# Nanobody substitutions against a HicB-family protein

The target was a predicted nuclease of the RNase H fold, HicB family, from Alphaproteobacteria.

Target sequence: MMYFQALIHKDQDSSFGVSFPDVEGCFSAGETMEEAVANASEALQLYFEDQAEIPEPRKMDELVNLPEIKAELAAGAVLVAVPYMWLSGKQVRVNVSLDTAMLSAIDQAAKAHGLNRSAYLVSAAQAAMNFKPAERH

Starting nanobody, numbered sequentially rather than by an antibody scheme: QVQLQESGGGLVQPGGSLRLSCAASGSLSDFFVLGWYRQAPGKQRELVAAIVIETYRKYADSVKGRFTISRDNAKNTVYLQMNSLKPEDTAVYYCTAQDFSTGEQYWGQGTQVTVSS

This is the structural model for those sequences.
Amino acid sequence: MMYFQALIHKDQDSSFGVSFPDVEGCFSAGETMEEAVANASEALQLYFEDQAEIPEPRKMDELVNLPEIKAELAAGAVLVAVPYMWLSGKQVRVNVSLDTAMLSAIDQAAKAHGLNRSAYLVSAAQAAMNFKPAERH
Amino acid sequence: QVQLQESGGGLVQPGGSLRLSCAASGSLSDFFVLGWYRQAPGKQRELVAAIVIETYRKYADSVKGRFTISRDNAKNTVYLQMNSLKPEDTAVYYCTAQDFSTGEQYWGQGTQVTVSS
């Protein structure tokens, strides 16, 4: 799992604005902090759908020392880690222990979504990690 | 439909300066991102500078300290002040505006900037 730092800023009486120090053309916004974070995740997913390469994100402690980032933080902006899952295509076998009733419920939900157990677990974990799929018309 | 029209491009010697202007047919406050991209022959279009919401300005690493983006809401115009120009800055420069609610990104026709001895 990769984390890109989103710079979230708000001018007086405006929306929250979002940019990514490590993803130059990716922008978003929101009326609340929660919306801005959720929309940032969606913007990141959309941005990388059209990109051939995914840049290596810098660490938080590296970014906070950049003069431009320092200035924005001093002015009240925040950095928020936004998860991005770039799937390598490599799979590994793992063993887990689950309550038998919970496993049955998971398998029934997976079947209802047309997914096997593994695919459903991945989908559910992505949703819980605040990955927001891009909206399409 | 928003129209964007760039001006101010031209031929300049290395170390010189140019100011690009982008006139919008509507209010700049309707857009959450206002920016400049450039595209050199045979290369992909790249971000040069952007204003996000009101005051945050983002610059490509290659232009930091040399280029300044600004806006004049009364004139519905976005500017790119380009100082200390290098041959690597030679490109067509495009103005862009992005509407958050629709996801629409509007582009100007481009203006040529050539930096050559």

All structures and outcomes came from comparing predicted complexes, and none was measured.

## Design 1: serine 29 to phenylalanine, phenylalanine 100 to tyrosine

The predicted effect of these substitutions was neutral, so the starting nanobody remained the working design. Position 29, in CDR1, had no consistent target contact with either side chain. In CDR3, Tyr100 kept phenylalanine's packing against the target's Ser28 and Ala29 and added a backbone hydrogen bond to Ser28, but left Asn39. The binder's Phe32 also lost its packing, so gains and losses may have cancelled.

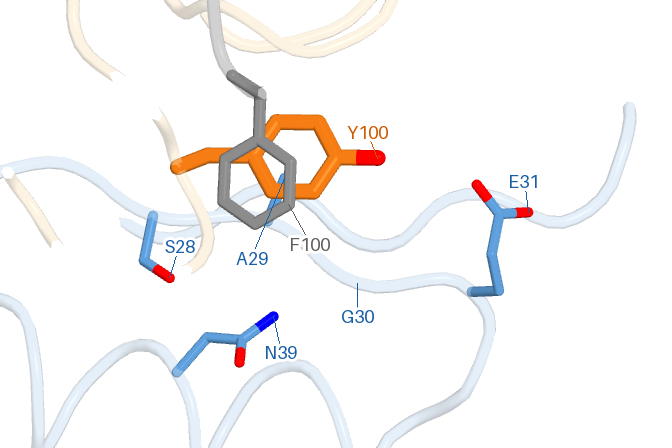
Phenylalanine 100 to tyrosine near target Ser28, Ala29 and Asn39, with the old side chain gray, the new one orange and target residues blue. Here and below, any dashes link polar atoms that lie close in one sampled model; the discussion ignores those that don't recur across predictions.

## Design 2: isoleucine 53 to valine, phenylalanine 100 to lysine

The modelled interface improved, and this became the working design. In CDR2, the shorter Val53 rested on the target's Gly17, as isoleucine had. Lys100 gave up the aromatic ring's packing and found no lasting partner, while the binder's Glu54 traded a backbone hydrogen bond with target Asp11 for contact with Ser14. These contacts did not explain the gain, and neither substitution could be credited alone.

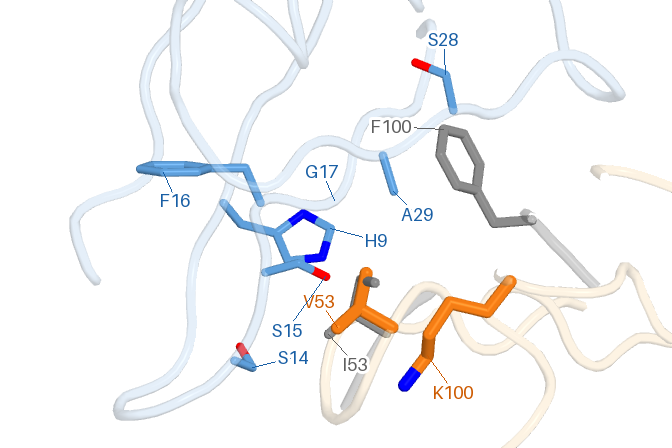
Isoleucine 53 to valine and phenylalanine 100 to lysine, with target Gly17, Ser28 and Ala29.

## Design 3: valine 33 to leucine, alanine 50 to serine

This pair was predicted to be severely damaging and was discarded. Val33 in CDR1 and Ala50 in CDR2 had both packed against the target's Phe27, but the variant could not be placed reliably. Leucine may have crowded the ring, or serine's hydroxyl may have suited its nonpolar surroundings poorly.

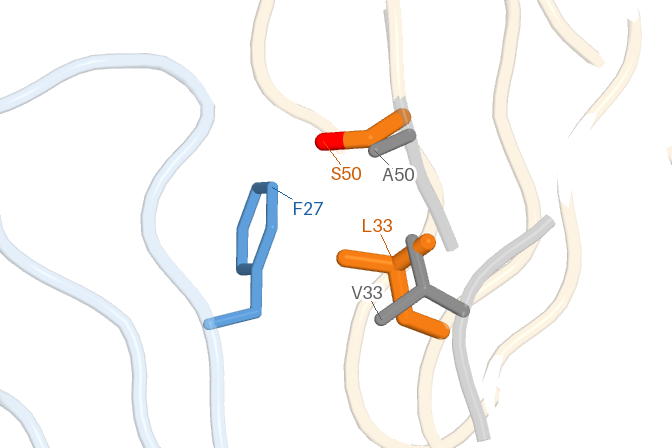
Valine 33 to leucine and alanine 50 to serine, with target Phe27.

## Design 4: aspartate 99 to leucine, serine 101 to alanine

Both substitutions together were predicted to be tolerated, without advantage, and the working design stood. Neither CDR3 position touched the target consistently before or after, so the more hydrophobic side chains apparently had nothing to bury themselves against.

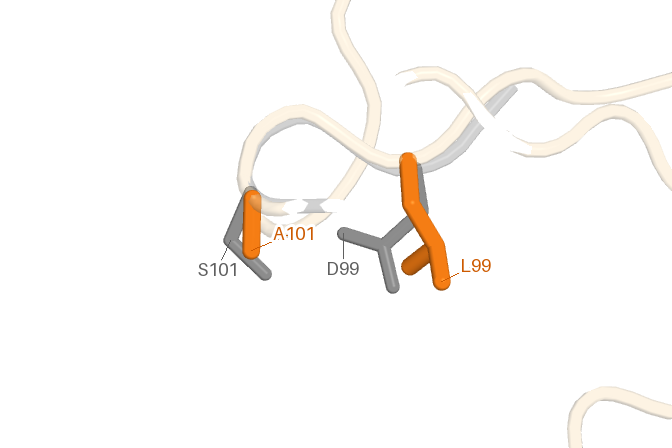
Aspartate 99 to leucine and serine 101 to alanine, with no target residue near enough to draw.

## Design 5: phenylalanine 32 to tyrosine, valine 53 to tyrosine

The modelled interface deteriorated sharply, and the pair was dropped. Phe32 in CDR1 had lain against the target's Phe27, Ser28 and Ala29, and Val53 against Gly17; with the tyrosines, no dependable binding arrangement emerged. A large ring may not have fitted where valine approached the target's backbone, although the added hydroxyl at position 32 could also have contributed.

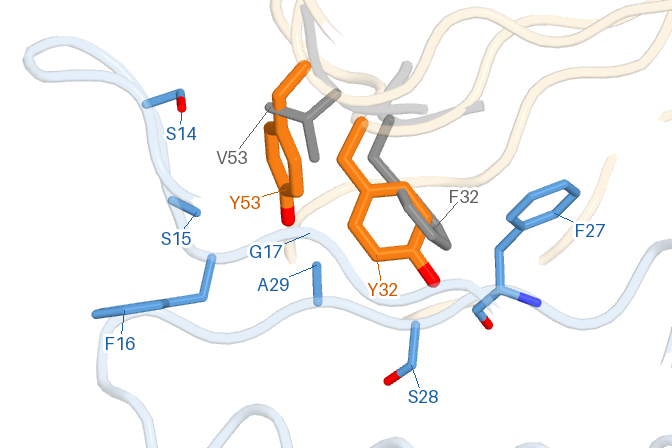
Phenylalanine 32 to tyrosine and valine 53 to tyrosine, with target Gly17, Phe27, Ser28 and Ala29.

## Design 6: phenylalanine 32 to glutamate, tyrosine 56 to tryptophan

The combination was computed to be favorable and became the working design. In CDR2, Trp56 retained tyrosine's contacts with the target's Leu7, His9 and Glu72, extended along the strand from Gly17 to Ser19, and hydrogen-bonded to Glu72. Glu32 kept only Ala29 of phenylalanine's partners, and the binder's framework residues Tyr37 and Leu47 reached target Gly25. The broader ring plausibly helped, but its effect was not separated from glutamate's.

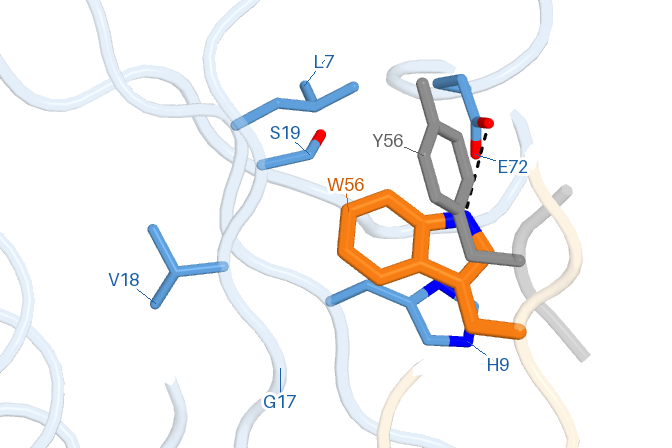
Tyrosine 56 to tryptophan, with target Leu7, His9, Gly17, Val18, Ser19 and Glu72.

## Design 7: glutamate 54 to proline, threonine 102 to glycine

This variant was expected to be a much weaker binder and was set aside. Neither original residue had a persistent target contact. Pro54 in CDR2 now met the target's Ser14, Gly102 in CDR3 grazed Leu46, and the binder's Glu32 came near the similarly charged target Glu31. That repulsion may have mattered, as might stiffening one loop with proline while loosening another with glycine.

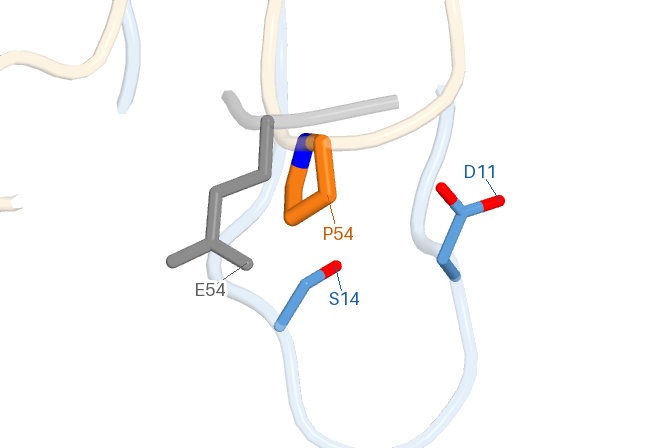
Glutamate 54 to proline, with target Asp11 and Ser14.

## Design 8: valine 53 to alanine, glutamine 98 to proline

The predicted effect was strongly negative, and the working design was retained. Val53 had covered the target's Gly17, and Gln98 in CDR3 had hydrogen-bonded to the backbone of target Phe27. The variant's position on the target became uncertain. Alanine offered less packing surface, and proline could have distorted the base of CDR3; either might have been responsible.

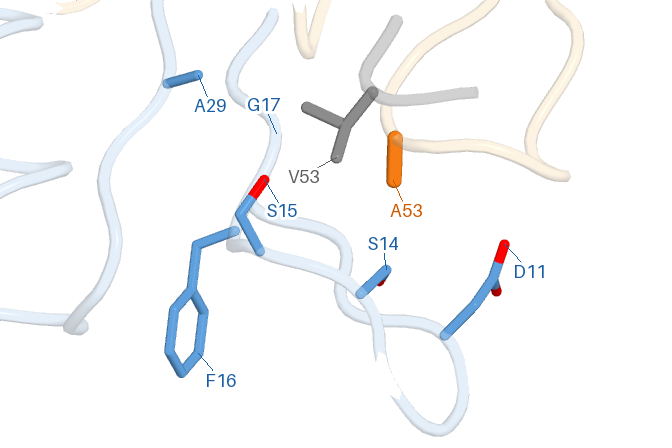
Valine 53 to alanine, with target Asp11, Ser14 and Gly17.

## Design 9: glycine 103 to alanine

The modelled interface was essentially unchanged, and the substitution was not kept. This CDR3 position made no regular contact with the target as either residue, and the loop seemed to have room for a methyl group.

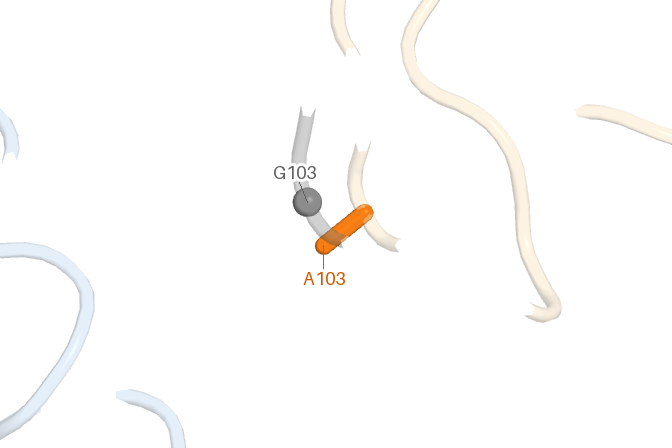
Glycine 103 to alanine, with no target residue within drawing range.

## Design 10: valine 52 to isoleucine

Isoleucine was predicted to be tolerated but no better, so valine stayed. Both branched side chains at this CDR2 position packed against the target's Gly17 and Phe27, and the extra carbon reached no new partner. Elsewhere, the binder's Lys100 gained a backbone hydrogen bond to target Arg136, while Tyr37 lost its packing against target Gly25.

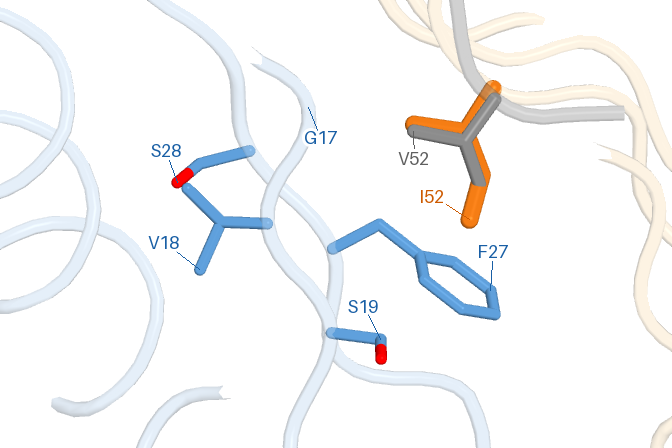
Valine 52 to isoleucine, with target Gly17 and Phe27.

## Design 11: valine 53 to isoleucine, threonine 55 to aspartate

These substitutions were computed to be highly unfavorable and were rejected. Val53 had contacted the target's Gly17, and Thr55 in CDR2 had hydrogen-bonded to Asp11; afterwards, no convincing complex was found. Because the starting nanobody had accommodated Ile53, the likelier cause was Asp55, which would have set one carboxylate against another.

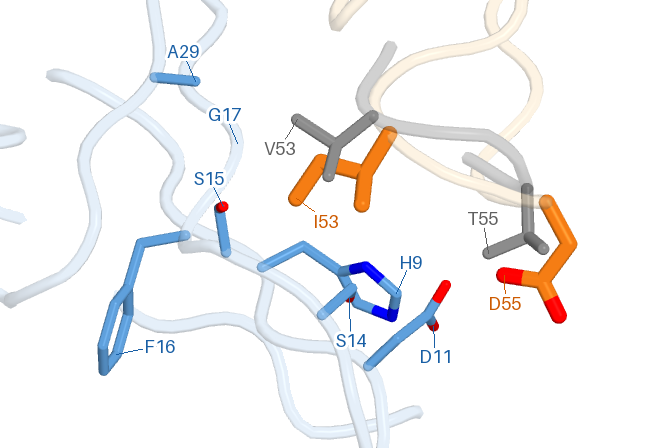
Valine 53 to isoleucine and threonine 55 to aspartate, with target Asp11 and Gly17.

## Design 12: glutamine 98 to leucine

This substitution was predicted to be advantageous and entered the working design. Glutamine's hydrogen bond to the backbone of target Phe27 gave way to leucine packing against Phe27 and Ser28, suggesting that a nonpolar neighbor suited the aromatic ring. The nanobody also shifted: its Glu32 hydrogen-bonded to the side chain and backbone of target Ser15, while its Trp56 withdrew from Gly17 and Val18 and its Lys58 lost a salt bridge with Glu72.

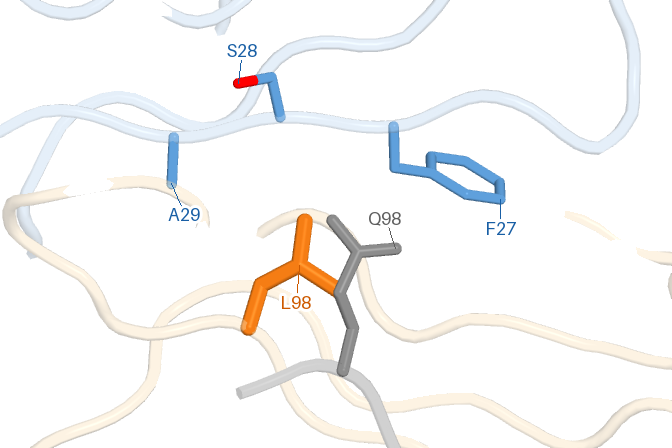
Glutamine 98 to leucine, with target Phe27, Ser28 and Ala29.

## Design 13: threonine 55 to serine

The serine variant was expected to be a weaker binder, so threonine remained. Ser55 preserved the side-chain and backbone hydrogen bonds to the target's Asp11 but lost the packing against it. The nanobody moved, and its Glu32 lost contacts with target Ser14 and Ser15. Threonine's methyl group probably helped hold CDR2 in place.

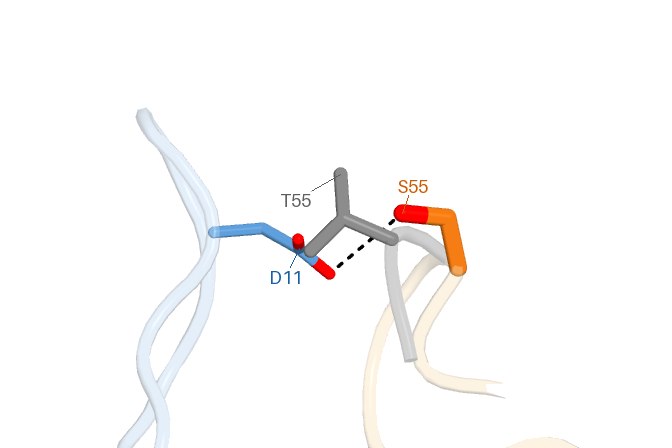
Threonine 55 to serine beside target Asp11, with the old binder laid onto the new pose.

## Design 14: valine 53 to alanine, aspartate 99 to tryptophan

The modelled interface deteriorated greatly, and neither substitution was adopted. Val53 had by now settled against the target's His9 and Asp11, which alanine only brushed. Trp99, like aspartate, scarcely reached target Ala29, and the binder's Ser101 lost a backbone hydrogen bond to Asn39. Both designs containing Ala53 had fared badly, hinting that it was too small, though it was never tested alone.

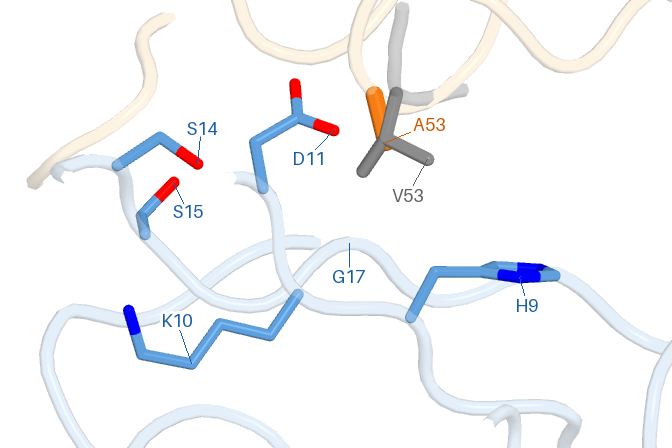
Valine 53 to alanine, with target His9 and Asp11.

## Design 15: lysine 100 to tyrosine

Tyrosine was predicted to be very damaging, and lysine was kept. In this working design, Lys100 packed against the target's Glu31 and made backbone hydrogen bonds with Ser15, Gly30 and Glu31. Tyr100 merely lay against Ala29, and the nanobody changed position. Since tyrosine had been tolerated in design 1, the penalty probably reflected disruption of the newer CDR3 arrangement rather than a general exclusion of rings.

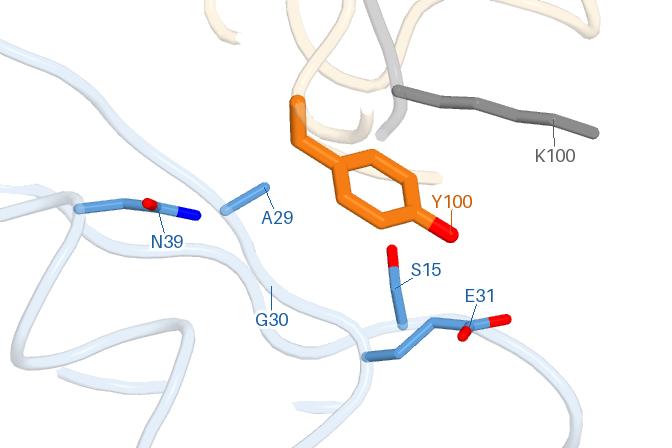
Lysine 100 to tyrosine near target Ser15, Ala29, Gly30 and Glu31, with the old binder laid onto the new pose.

## Design 16: tryptophan 56 to threonine

The predicted effect was positive, and Thr56 joined the working design. Tryptophan had packed against the target's His9 and Glu72, whereas threonine touched only His9. The binder's Lys58 regained its salt bridge with Glu72, and its Ser101 hydrogen-bonded to target Glu31. Having lost part of its footprint in the earlier shift, the large ring may have become an obstacle to that charge pair.

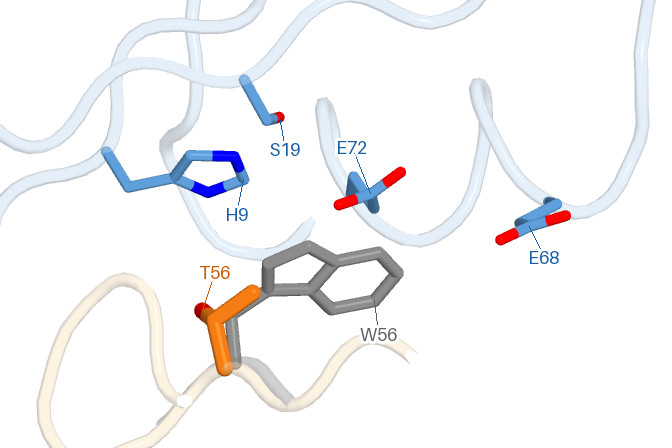
Tryptophan 56 to threonine, with target His9 and Glu72.

## Design 17: valine 52 to isoleucine, glutamate 104 to leucine

The pair was computed to be unfavorable and was not carried forward. Ile52 matched valine's contacts with the target's His9, Gly17 and Phe27, and position 104 in CDR3 remained without a stable partner. However, the binder's Thr56 left His9, and the salt bridge from Lys58 to Glu72 disappeared. Isoleucine had been tolerated before the nanobody shifted, so either the new setting or Leu104 could have accounted for the loss.

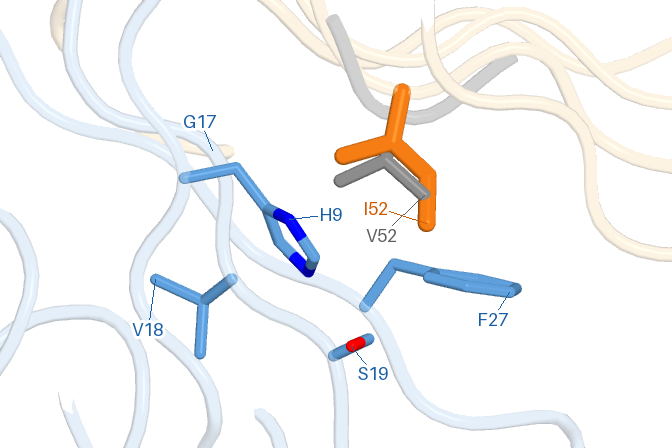
Valine 52 to isoleucine, with target His9, Gly17 and Phe27.

## The final design

Design 16 was the best overall, with a confidently modelled interface, and was expected to be a much stronger binder than the starting nanobody. It carried Glu32, Val53, Thr56, Leu98 and Lys100.

Final sequence: QVQLQESGGGLVQPGGSLRLSCAASGSLSDFEVLGWYRQAPGKQRELVAAIVVETTRKYADSVKGRFTISRDNAKNTVYLQMNSLKPEDTAVYYCTALDKSTGEQYWGQGTQVTVSS

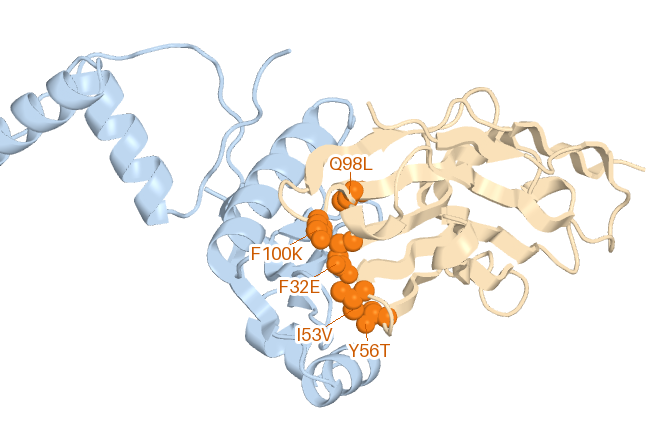
The final complex, with the target pale blue, the binder pale orange and side chains differing from the start as orange spheres.

## What the predictions favored

The predictions favored nonpolar packing around the target's Phe27, supplied by the binder's Val33, Leu47, Ala50, Val52 and Leu98. Along target His9 and Asp11, they preferred compact, branched CDR2 residues: valine at 53 and threonine at 55 and 56, with Thr55 providing both a hydroxyl and a methyl group.

Polar contacts surrounded this core. The binder's Glu32 hydrogen-bonded to target Ser15, Tyr37 to the backbone of Gly25, and Lys58 paired with Glu72. Binder residues 100 to 102 engaged target Ser15, Gly30, Glu31 and Asn39, largely through their backbone, with lysine preferred over tyrosine at 100.

The predictions argued against serine at binder position 55 and, less certainly because these came in pairs, against aspartate at 55, alanine or tyrosine at 53, proline at 54 or 98, and altering Val33 and Ala50. Adding hydrophobic side chains away from the target brought no predicted benefit.